Fitting a helical minibinder to a charged site on a DUF1456 family protein

The site on this DUF1456 family protein posed a problem of charge and water. It was rich in arginine and lysine, with acidic residues among them and few nonpolar side chains. A binder had to cover this surface while compensating each polar group for the water it displaced.

Target sequence: MINNDVLRSIRYMLDLSDGKVVELIHLADADAPVTKEDVQGFLKKDNEPGYLECGNQTLALFLDGLVFHRRGKDDSRPARPPEKRVTNNVVLKKLRVAFELKDVDMHEILEAAGLPISKPELSALFRQSDHKNFKLCGDQLLRNFLKGLTMRVRGNG

Starting binder sequence: MTIEALAKKLLKELDEDDWDEFANVYQFLREQGIDVGDLYKEVKELMTELGFSESAKDNFDYAFDFAKSYYKNQ

Co-folded model of the target and the binder:
Amino acid sequence: MINNDVLRSIRYMLDLSDGKVVELIHLADADAPVTKEDVQGFLKKDNEPGYLECGNQTLALFLDGLVFHRRGKDDSRPARPPEKRVTNNVVLKKLRVAFELKDVDMHEILEAAGLPISKPELSALFRQSDHKNFKLCGDQLLRNFLKGLTMRVRGNG
Amino acid sequence: MTIEALAKKLLKELDEDDWDEFANVYQFLREQGIDVGDLYKEVKELMTELGFSESAKDNFDYAFDFAKSYYKNQ
């Protein structure tokens, strides 16, 4: 998925204001040169006036900020640099950490979105990227995961 | 069991099983009174000694962060 689509999906899922998106980015890096106006541009579709491409570093900081916001920041360990490239697998990993999603939760989310996967397939999505059994997360899988997680987060009411 | 032997067990779980089983082992060791901060340091040292990739080390950090508040019965 392109970075802007990931950001828009999570913003919708969590009902985030533009200001809250900036706050999450700055939670990961207080010096990040991202403004509320930049976020407004990121949230536009690529055919709208004022569209601004969301870079890998910006999305990585947003996801790190989301994890820190939901799980707390562990200052007892060395800071890790943000992801240089935010693949669909990285998005899955960050969200699984942020929302504390067990294997059963992951299966339920994908099943509710109409795209159930096998236990070995799920395990393969979370292996290290150079593992012989690593499975690259495709765009369809991530879109359905985000759909299913949104349904869970926003409730069924 | 030594901290090194426990670190090897935790790495084996991450390589062979999923994040949930890794988290189960993590929480079991914590409940046995093992200092999980010392365990983390020992695992990272062992991964360096055994020539693990940066990708492997990064994935361990994801699984470790996931495991911190994992409860089997919740």

The 74-residue binder met the site mainly through its fourth helix. Each step applied swaps to the parent, meaning the best design so far. All structures and binding effects here were computed, and would need experiments to confirm them.

1. With phenylalanine in place of Tyr40 and histidine in place of Phe66, the variant was a weaker predicted binder than the parent. Phe40, in the third helix, still lay against target Arg77. Phe66, in the fourth, had rested on target Arg96, Glu100 and Leu101, whereas His66 touched Arg96 and Val97 and hydrogen-bonded to the Leu101 backbone. A polar ring may have suited this partly nonpolar patch less well.

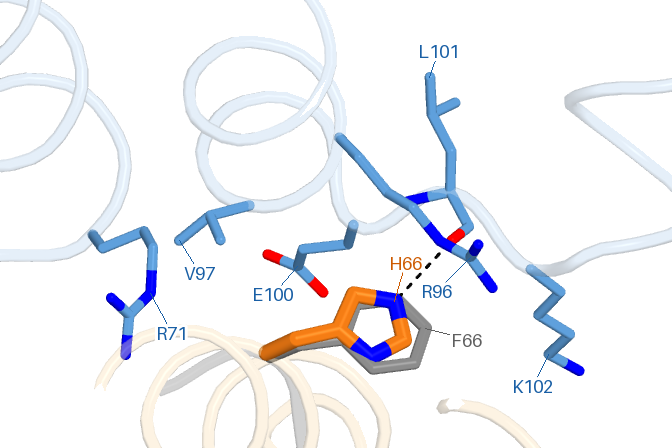
Histidine in place of Phe66 near target Arg96, Val97, Glu100 and Leu101, with the old side chain gray, the new one orange and target residues blue. Dashes in these pictures mark polar contacts in a single prediction; a bond that most other predictions lack is treated as absent in the text.

2. Scoring placed arginine in place of Asn59, with histidine in place of Lys68, far below the parent in predicted binding. No reliable pose emerged. Asn59 had hydrogen-bonded to target Lys93 and the Phe126 backbone, and Lys68 had paired with target Asp74. A long cation beside Lys93 could have been repelled, but no contacts were available to check this.

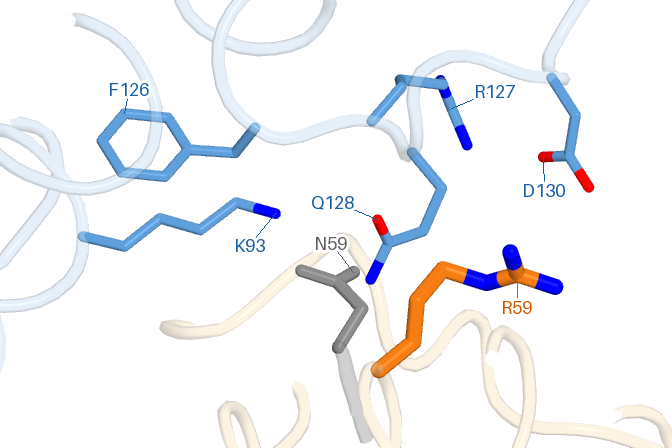
Arginine in place of Asn59, with target Lys93, Phe126 and Gln128.

3. Tyrosine in place of Ser55 and methionine in place of Phe66, versus the parent: far weaker in the prediction. The model could not position this variant with confidence. Ser55 had hydrogen-bonded to target Ser129, where a bulky ring may not have fitted, and methionine lacked the flat face of Phe66.

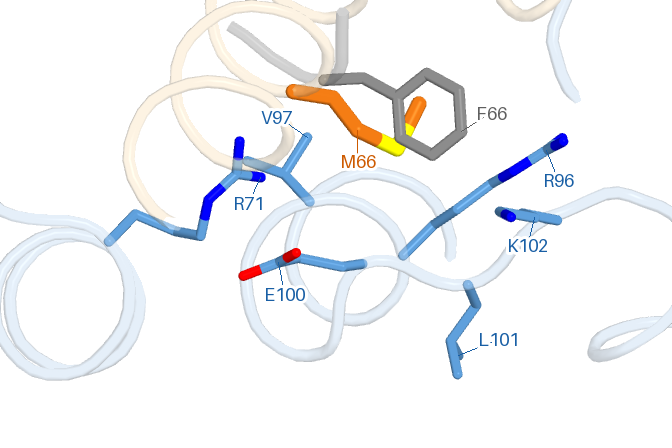
Methionine in place of Phe66, overlaid on the parent's pose, with target Arg96, Glu100 and Leu101.

4. The variant with asparagine in place of Asp17 and tryptophan in place of Phe64 was a stronger predicted binder than the parent. Asp17, in a loop, had only grazed the target, while Asn17 hydrogen-bonded to its Ser123 and leaned on Arg127. Trp64 kept the old ring's contact with target Arg77 and added packing and a hydrogen bond at Ser76. Tryptophan offers both a broad face for arginine and a hydrogen-bond donor, though either swap could have supplied the gain. Both were carried forward.

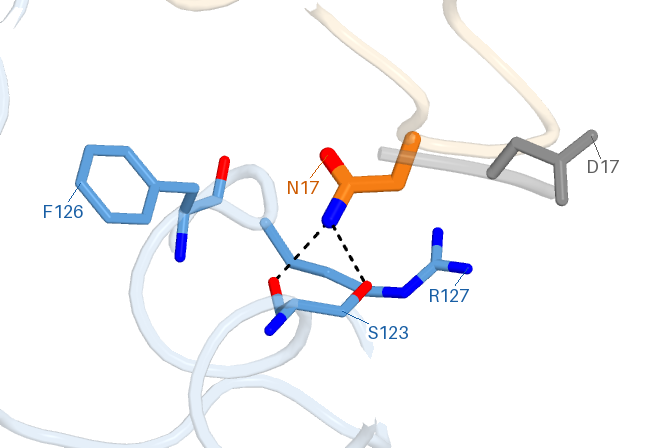
Asparagine in place of Asp17, with target Ser123, Phe126 and Arg127.

5. Leucine in place of Asn17, with tyrosine in place of Lys68, scored far above the parent for predicted binding. Leu17 gave up the hydrogen bonds and made no lasting target contact. Tyr68 traded a salt bridge to target Asp74 for packing along Arg71, Lys73 and Asp74, plus a hydrogen bond to the Lys73 backbone. Covering these side chains plausibly outweighed an exposed ion pair. Elsewhere, binder Asp15 gained bonds to target Arg127 and His131, and Trp64 to Asp74. This variant became the parent.

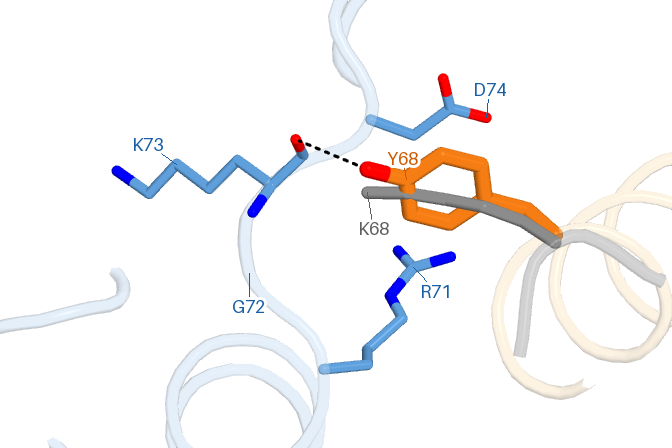
Tyrosine in place of Lys68, with target Arg71, Lys73 and Asp74.

6. Glutamine in place of Asn59 and tyrosine in place of Phe66, against the parent: weaker, as modelled. Gln59 reproduced the asparagine's contacts. Tyr66 gained a hydrogen bond to the backbone of target Leu101 but lost the parent's contact with Lys102, and binder Asp15 lost its salt bridge to target Arg127. These small changes did not clearly explain the decline.

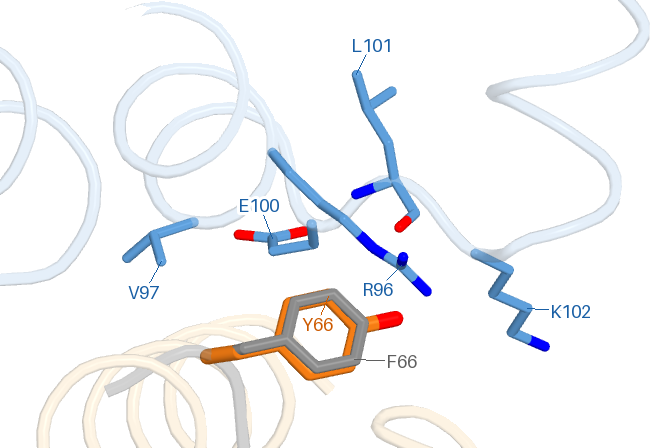
Tyrosine in place of Phe66, with target Arg96, Leu101 and Lys102.

7. With aspartate in place of Asn24 and isoleucine in place of Tyr70, predicted binding was about the same as the parent's. Position 24, in the second helix, hardly engaged the target with either residue. Ile70 lay on target Lys102, as the tyrosine had, and also reached Glu100, suggesting that a ring was not essential here. The parent was kept.

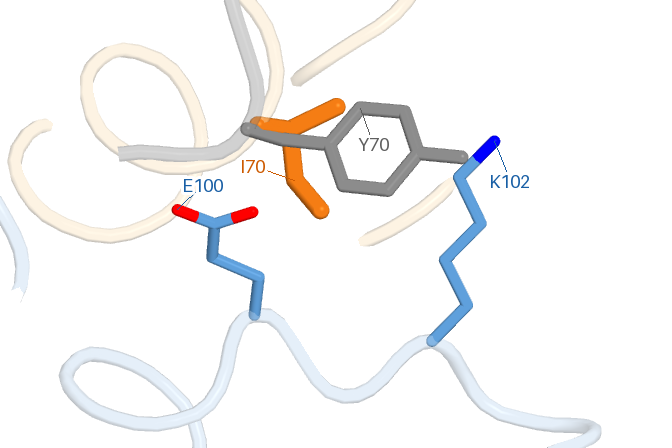
Isoleucine in place of Tyr70, with target Glu100 and Lys102.

8. The calculation put valine in place of Asp61, with aspartate in place of Tyr62, below the parent. Val61 touched target Arg77 and Arg80 but forfeited the salt bridge to Arg80. Tyr62 had lain across target Lys93 and Lys94 and hydrogen-bonded to Glu83. Asp62 paired with Arg80 and Lys93, yet left Lys94 and brought negative charge near Glu83. The new ion pairs apparently did not repay these costs.

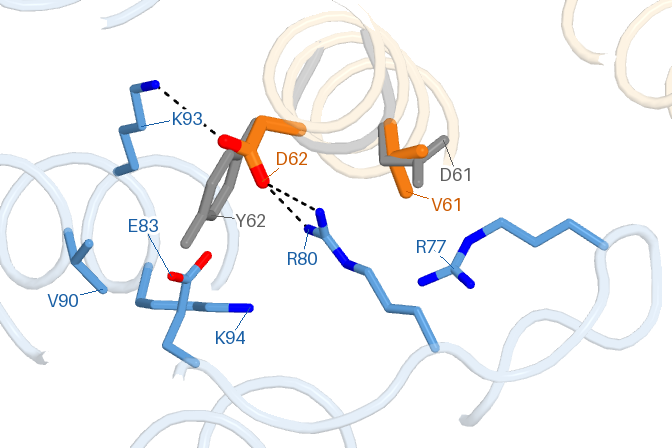
Valine in place of Asp61 and aspartate in place of Tyr62, with target Arg80, Glu83, Lys93 and Lys94.

9. Tyrosine in place of Asn59 and glutamate in place of Tyr68, versus the parent: weaker predicted binding. Tyr59 lay along target Phe126, Arg127 and Gln128 without the asparagine's hydrogen bonds. Glu68 formed salt bridges with target Arg71 and Arg77 but surrendered the ring's packing and backbone bond. Matching the site's positive charge did not seem to be enough.

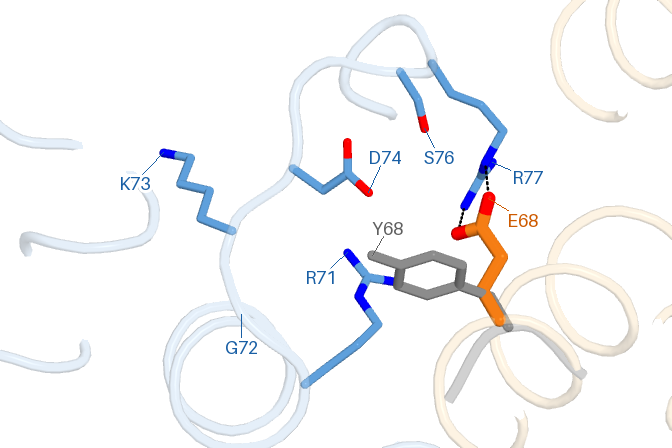
Glutamate in place of Tyr68, with target Arg71, Lys73, Asp74 and Arg77.

10. The variant with alanine in place of Ser69 and lysine in place of Asn73 was essentially no different from the parent in computed binding. Ala69 still touched target Arg71 and Val97 but lost a hydrogen bond to the Val97 backbone. The new lysine, at the binder's tip, touched target Glu100 without the asparagine's hydrogen bond. Neither bond appeared to matter much, and the parent stayed.

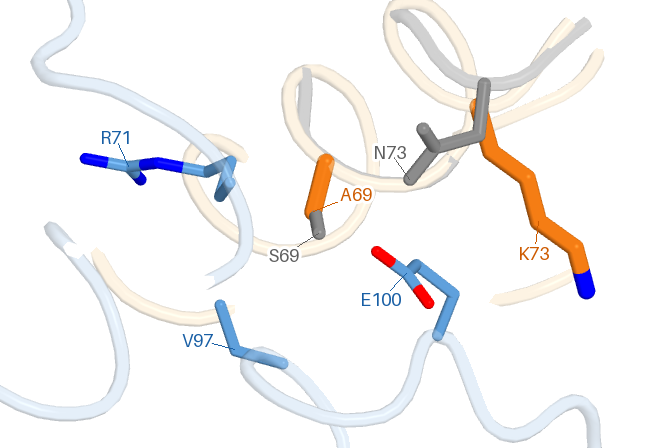
Alanine in place of Ser69 and lysine in place of Asn73, with target Arg71, Val97 and Glu100.

11. Alanine in place of both Ser55 and Ser69 scored roughly level with the parent in the model. Ala55 lost hydrogen bonds to target Ser129 and Asp130 while still touching Asp130, and Ala69 touched only Arg71. Water may have satisfied these polar groups about as well as the serines had. Neither swap was retained.

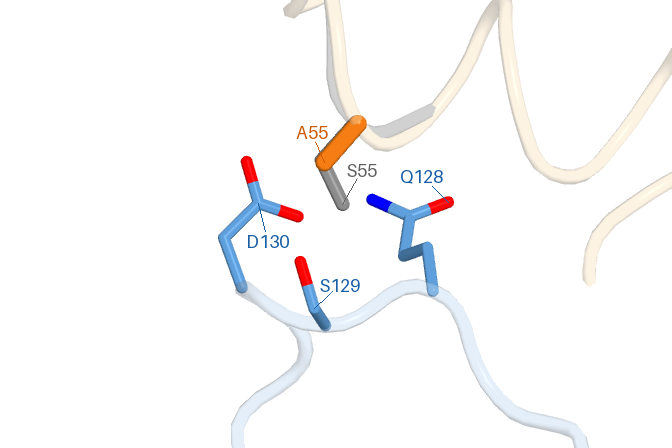
Alanine in place of Ser55, with target Ser129 and Asp130.

12. Methionine in place of Gly37 and phenylalanine in place of Tyr70, against the parent: far weaker by prediction. Phe70 touched target Glu100 and Lys102, like the tolerated isoleucine, so suspicion fell on the third helix. There Met37 pressed on target Ser76 and Arg77, where glycine had left room. It may have crowded that loop, as binder Trp64 lost its bond to target Asp74.

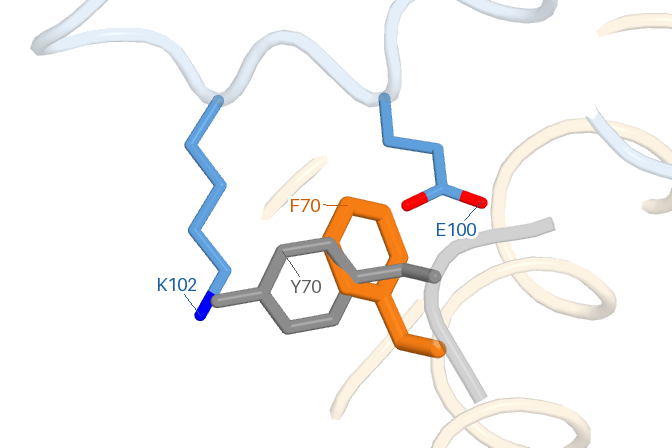
Phenylalanine in place of Tyr70, with target Glu100 and Lys102.

13. With glutamate in place of Asp15 and glycine in place of Phe66, the variant was a far weaker predicted binder than the parent. Glu15, in the first helix, kept none of the aspartate's bonds to target Arg127 and His131. Gly66 only brushed target Val97, vacating the patch the ring had covered, and glycine also tends to loosen helices. Either loss could have been costly.

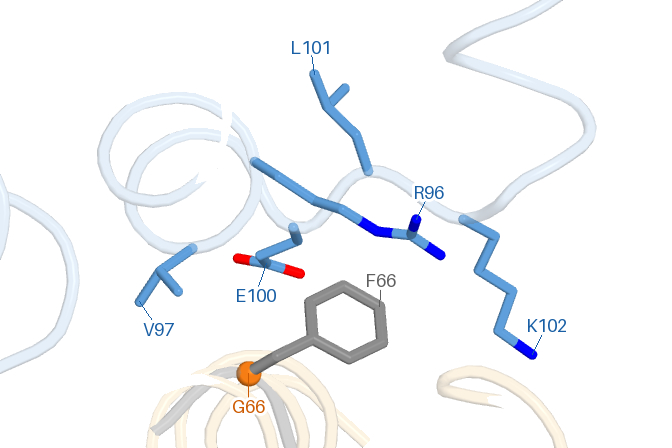
Glycine in place of Phe66, with target Arg96, Val97, Glu100, Leu101 and Lys102.

14. Scoring put aspartate in place of Ala56, with isoleucine in place of Phe66, far below the parent in expected binding. Asp56 reached target Gln128, which alanine had scarcely met, but sat near the like-charged Asp130. Ile66 kept target Arg96 and Val97 while losing Glu100, Leu101 and Lys102, so nonpolar character without the ring's reach was probably insufficient.

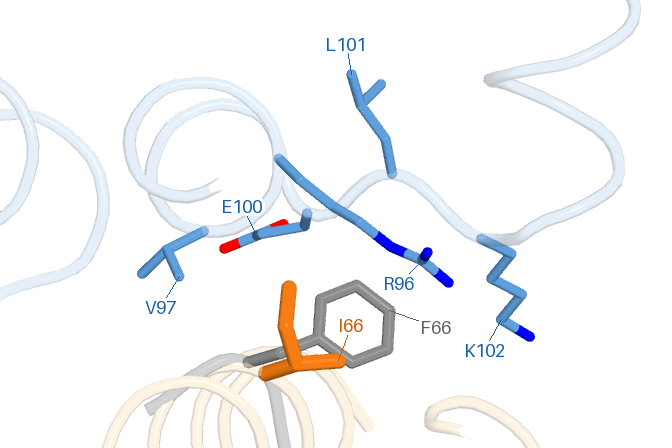
Isoleucine in place of Phe66, with target Arg96, Val97, Glu100, Leu101 and Lys102.

15. Histidine in place of Arg30 and aspartate in place of Ser53, versus the parent: far weaker, as computed. Position 30 had little target contact before or after. Ser53, in the loop before the fourth helix, had hydrogen-bonded to target Asp130, and Asp53 replaced that bond with facing negative charges. Repulsion was the likelier cause, although Arg30 might have supported the binder's fold.

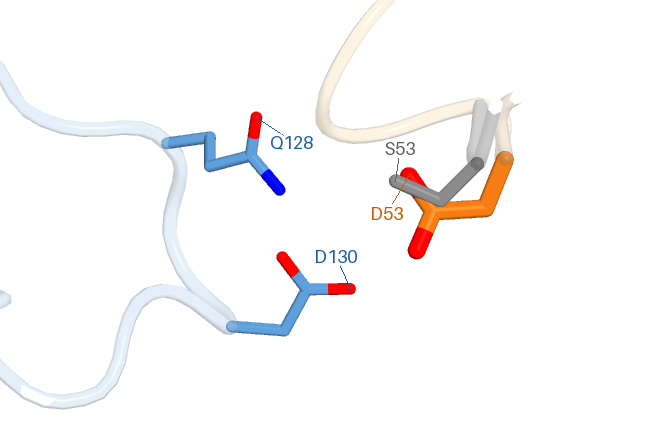
Aspartate in place of Ser53, with target Gln128 and Asp130.

16. The variant with tryptophan in place of Phe66 and glycine in place of Tyr70 was predicted to bind far more weakly than the parent. Trp66 covered most of the old patch and hydrogen-bonded to the backbone of target Leu101, but lost Glu100. Gly70 abandoned target Lys102 and may have frayed the helix, so the larger ring could not be blamed alone.

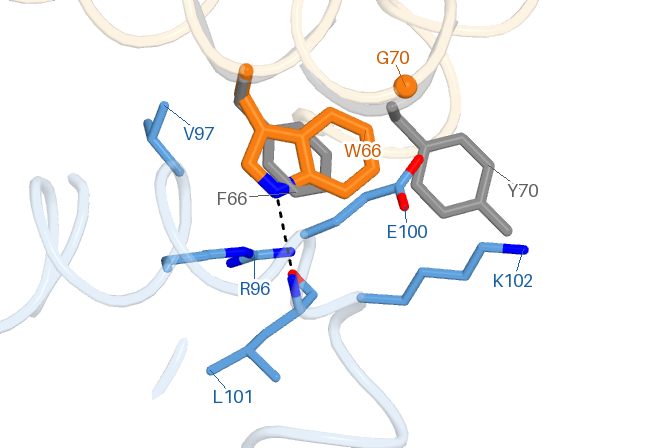
Tryptophan in place of Phe66 and glycine in place of Tyr70, with target Arg96, Glu100, Leu101 and Lys102.

The best design came from step 5 and was predicted to bind far more strongly than the start, with a confidently modelled interface. It carried leucine in place of Asp17, tryptophan in place of Phe64 and tyrosine in place of Lys68.

Final binder sequence: MTIEALAKKLLKELDELDWDEFANVYQFLREQGIDVGDLYKEVKELMTELGFSESAKDNFDYAWDFAYSYYKNQ

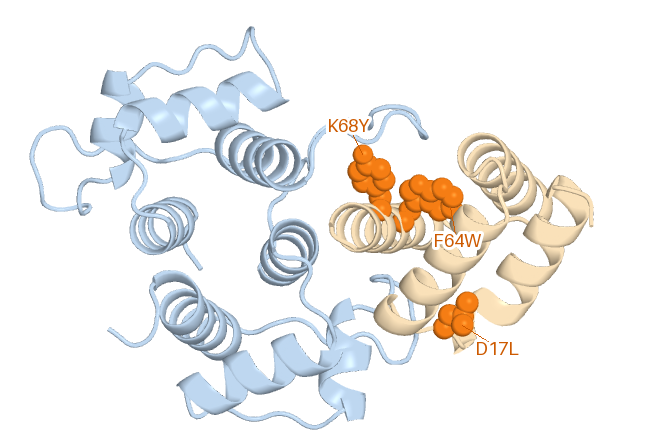
The final complex, with the target pale blue, the binder pale orange and side chains that differ from the start as orange spheres.

For this target, the predictions favored aromatic rings laid along long, charged side chains, although paired swaps left each residue's share uncertain. On the fourth helix, that meant Tyr62 on target Lys93 and Lys94, Trp64 on Arg77, Phe66 across the patch around Val97 and Leu101, and Tyr68 along Arg71, Lys73 and Asp74. Every variant that replaced Phe66 or Asn59 fared worse.

Short polar side chains completed the favored interface: binder Asp15 at target Arg127, Ser53 at Asp130, Asn59 at Lys93 and Asp61 at Arg80. Binder Trp19, Asp20 and Asp65 also gripped the target's basic residues but were never varied. Positions 55 and 69 accepted alanine, and 70 accepted isoleucine. The predictions argued against acids facing target Asp130 or Glu83, bulk at binder positions 37 and 55, glycine in the fourth helix, and trading a well-seated ring for salt bridges.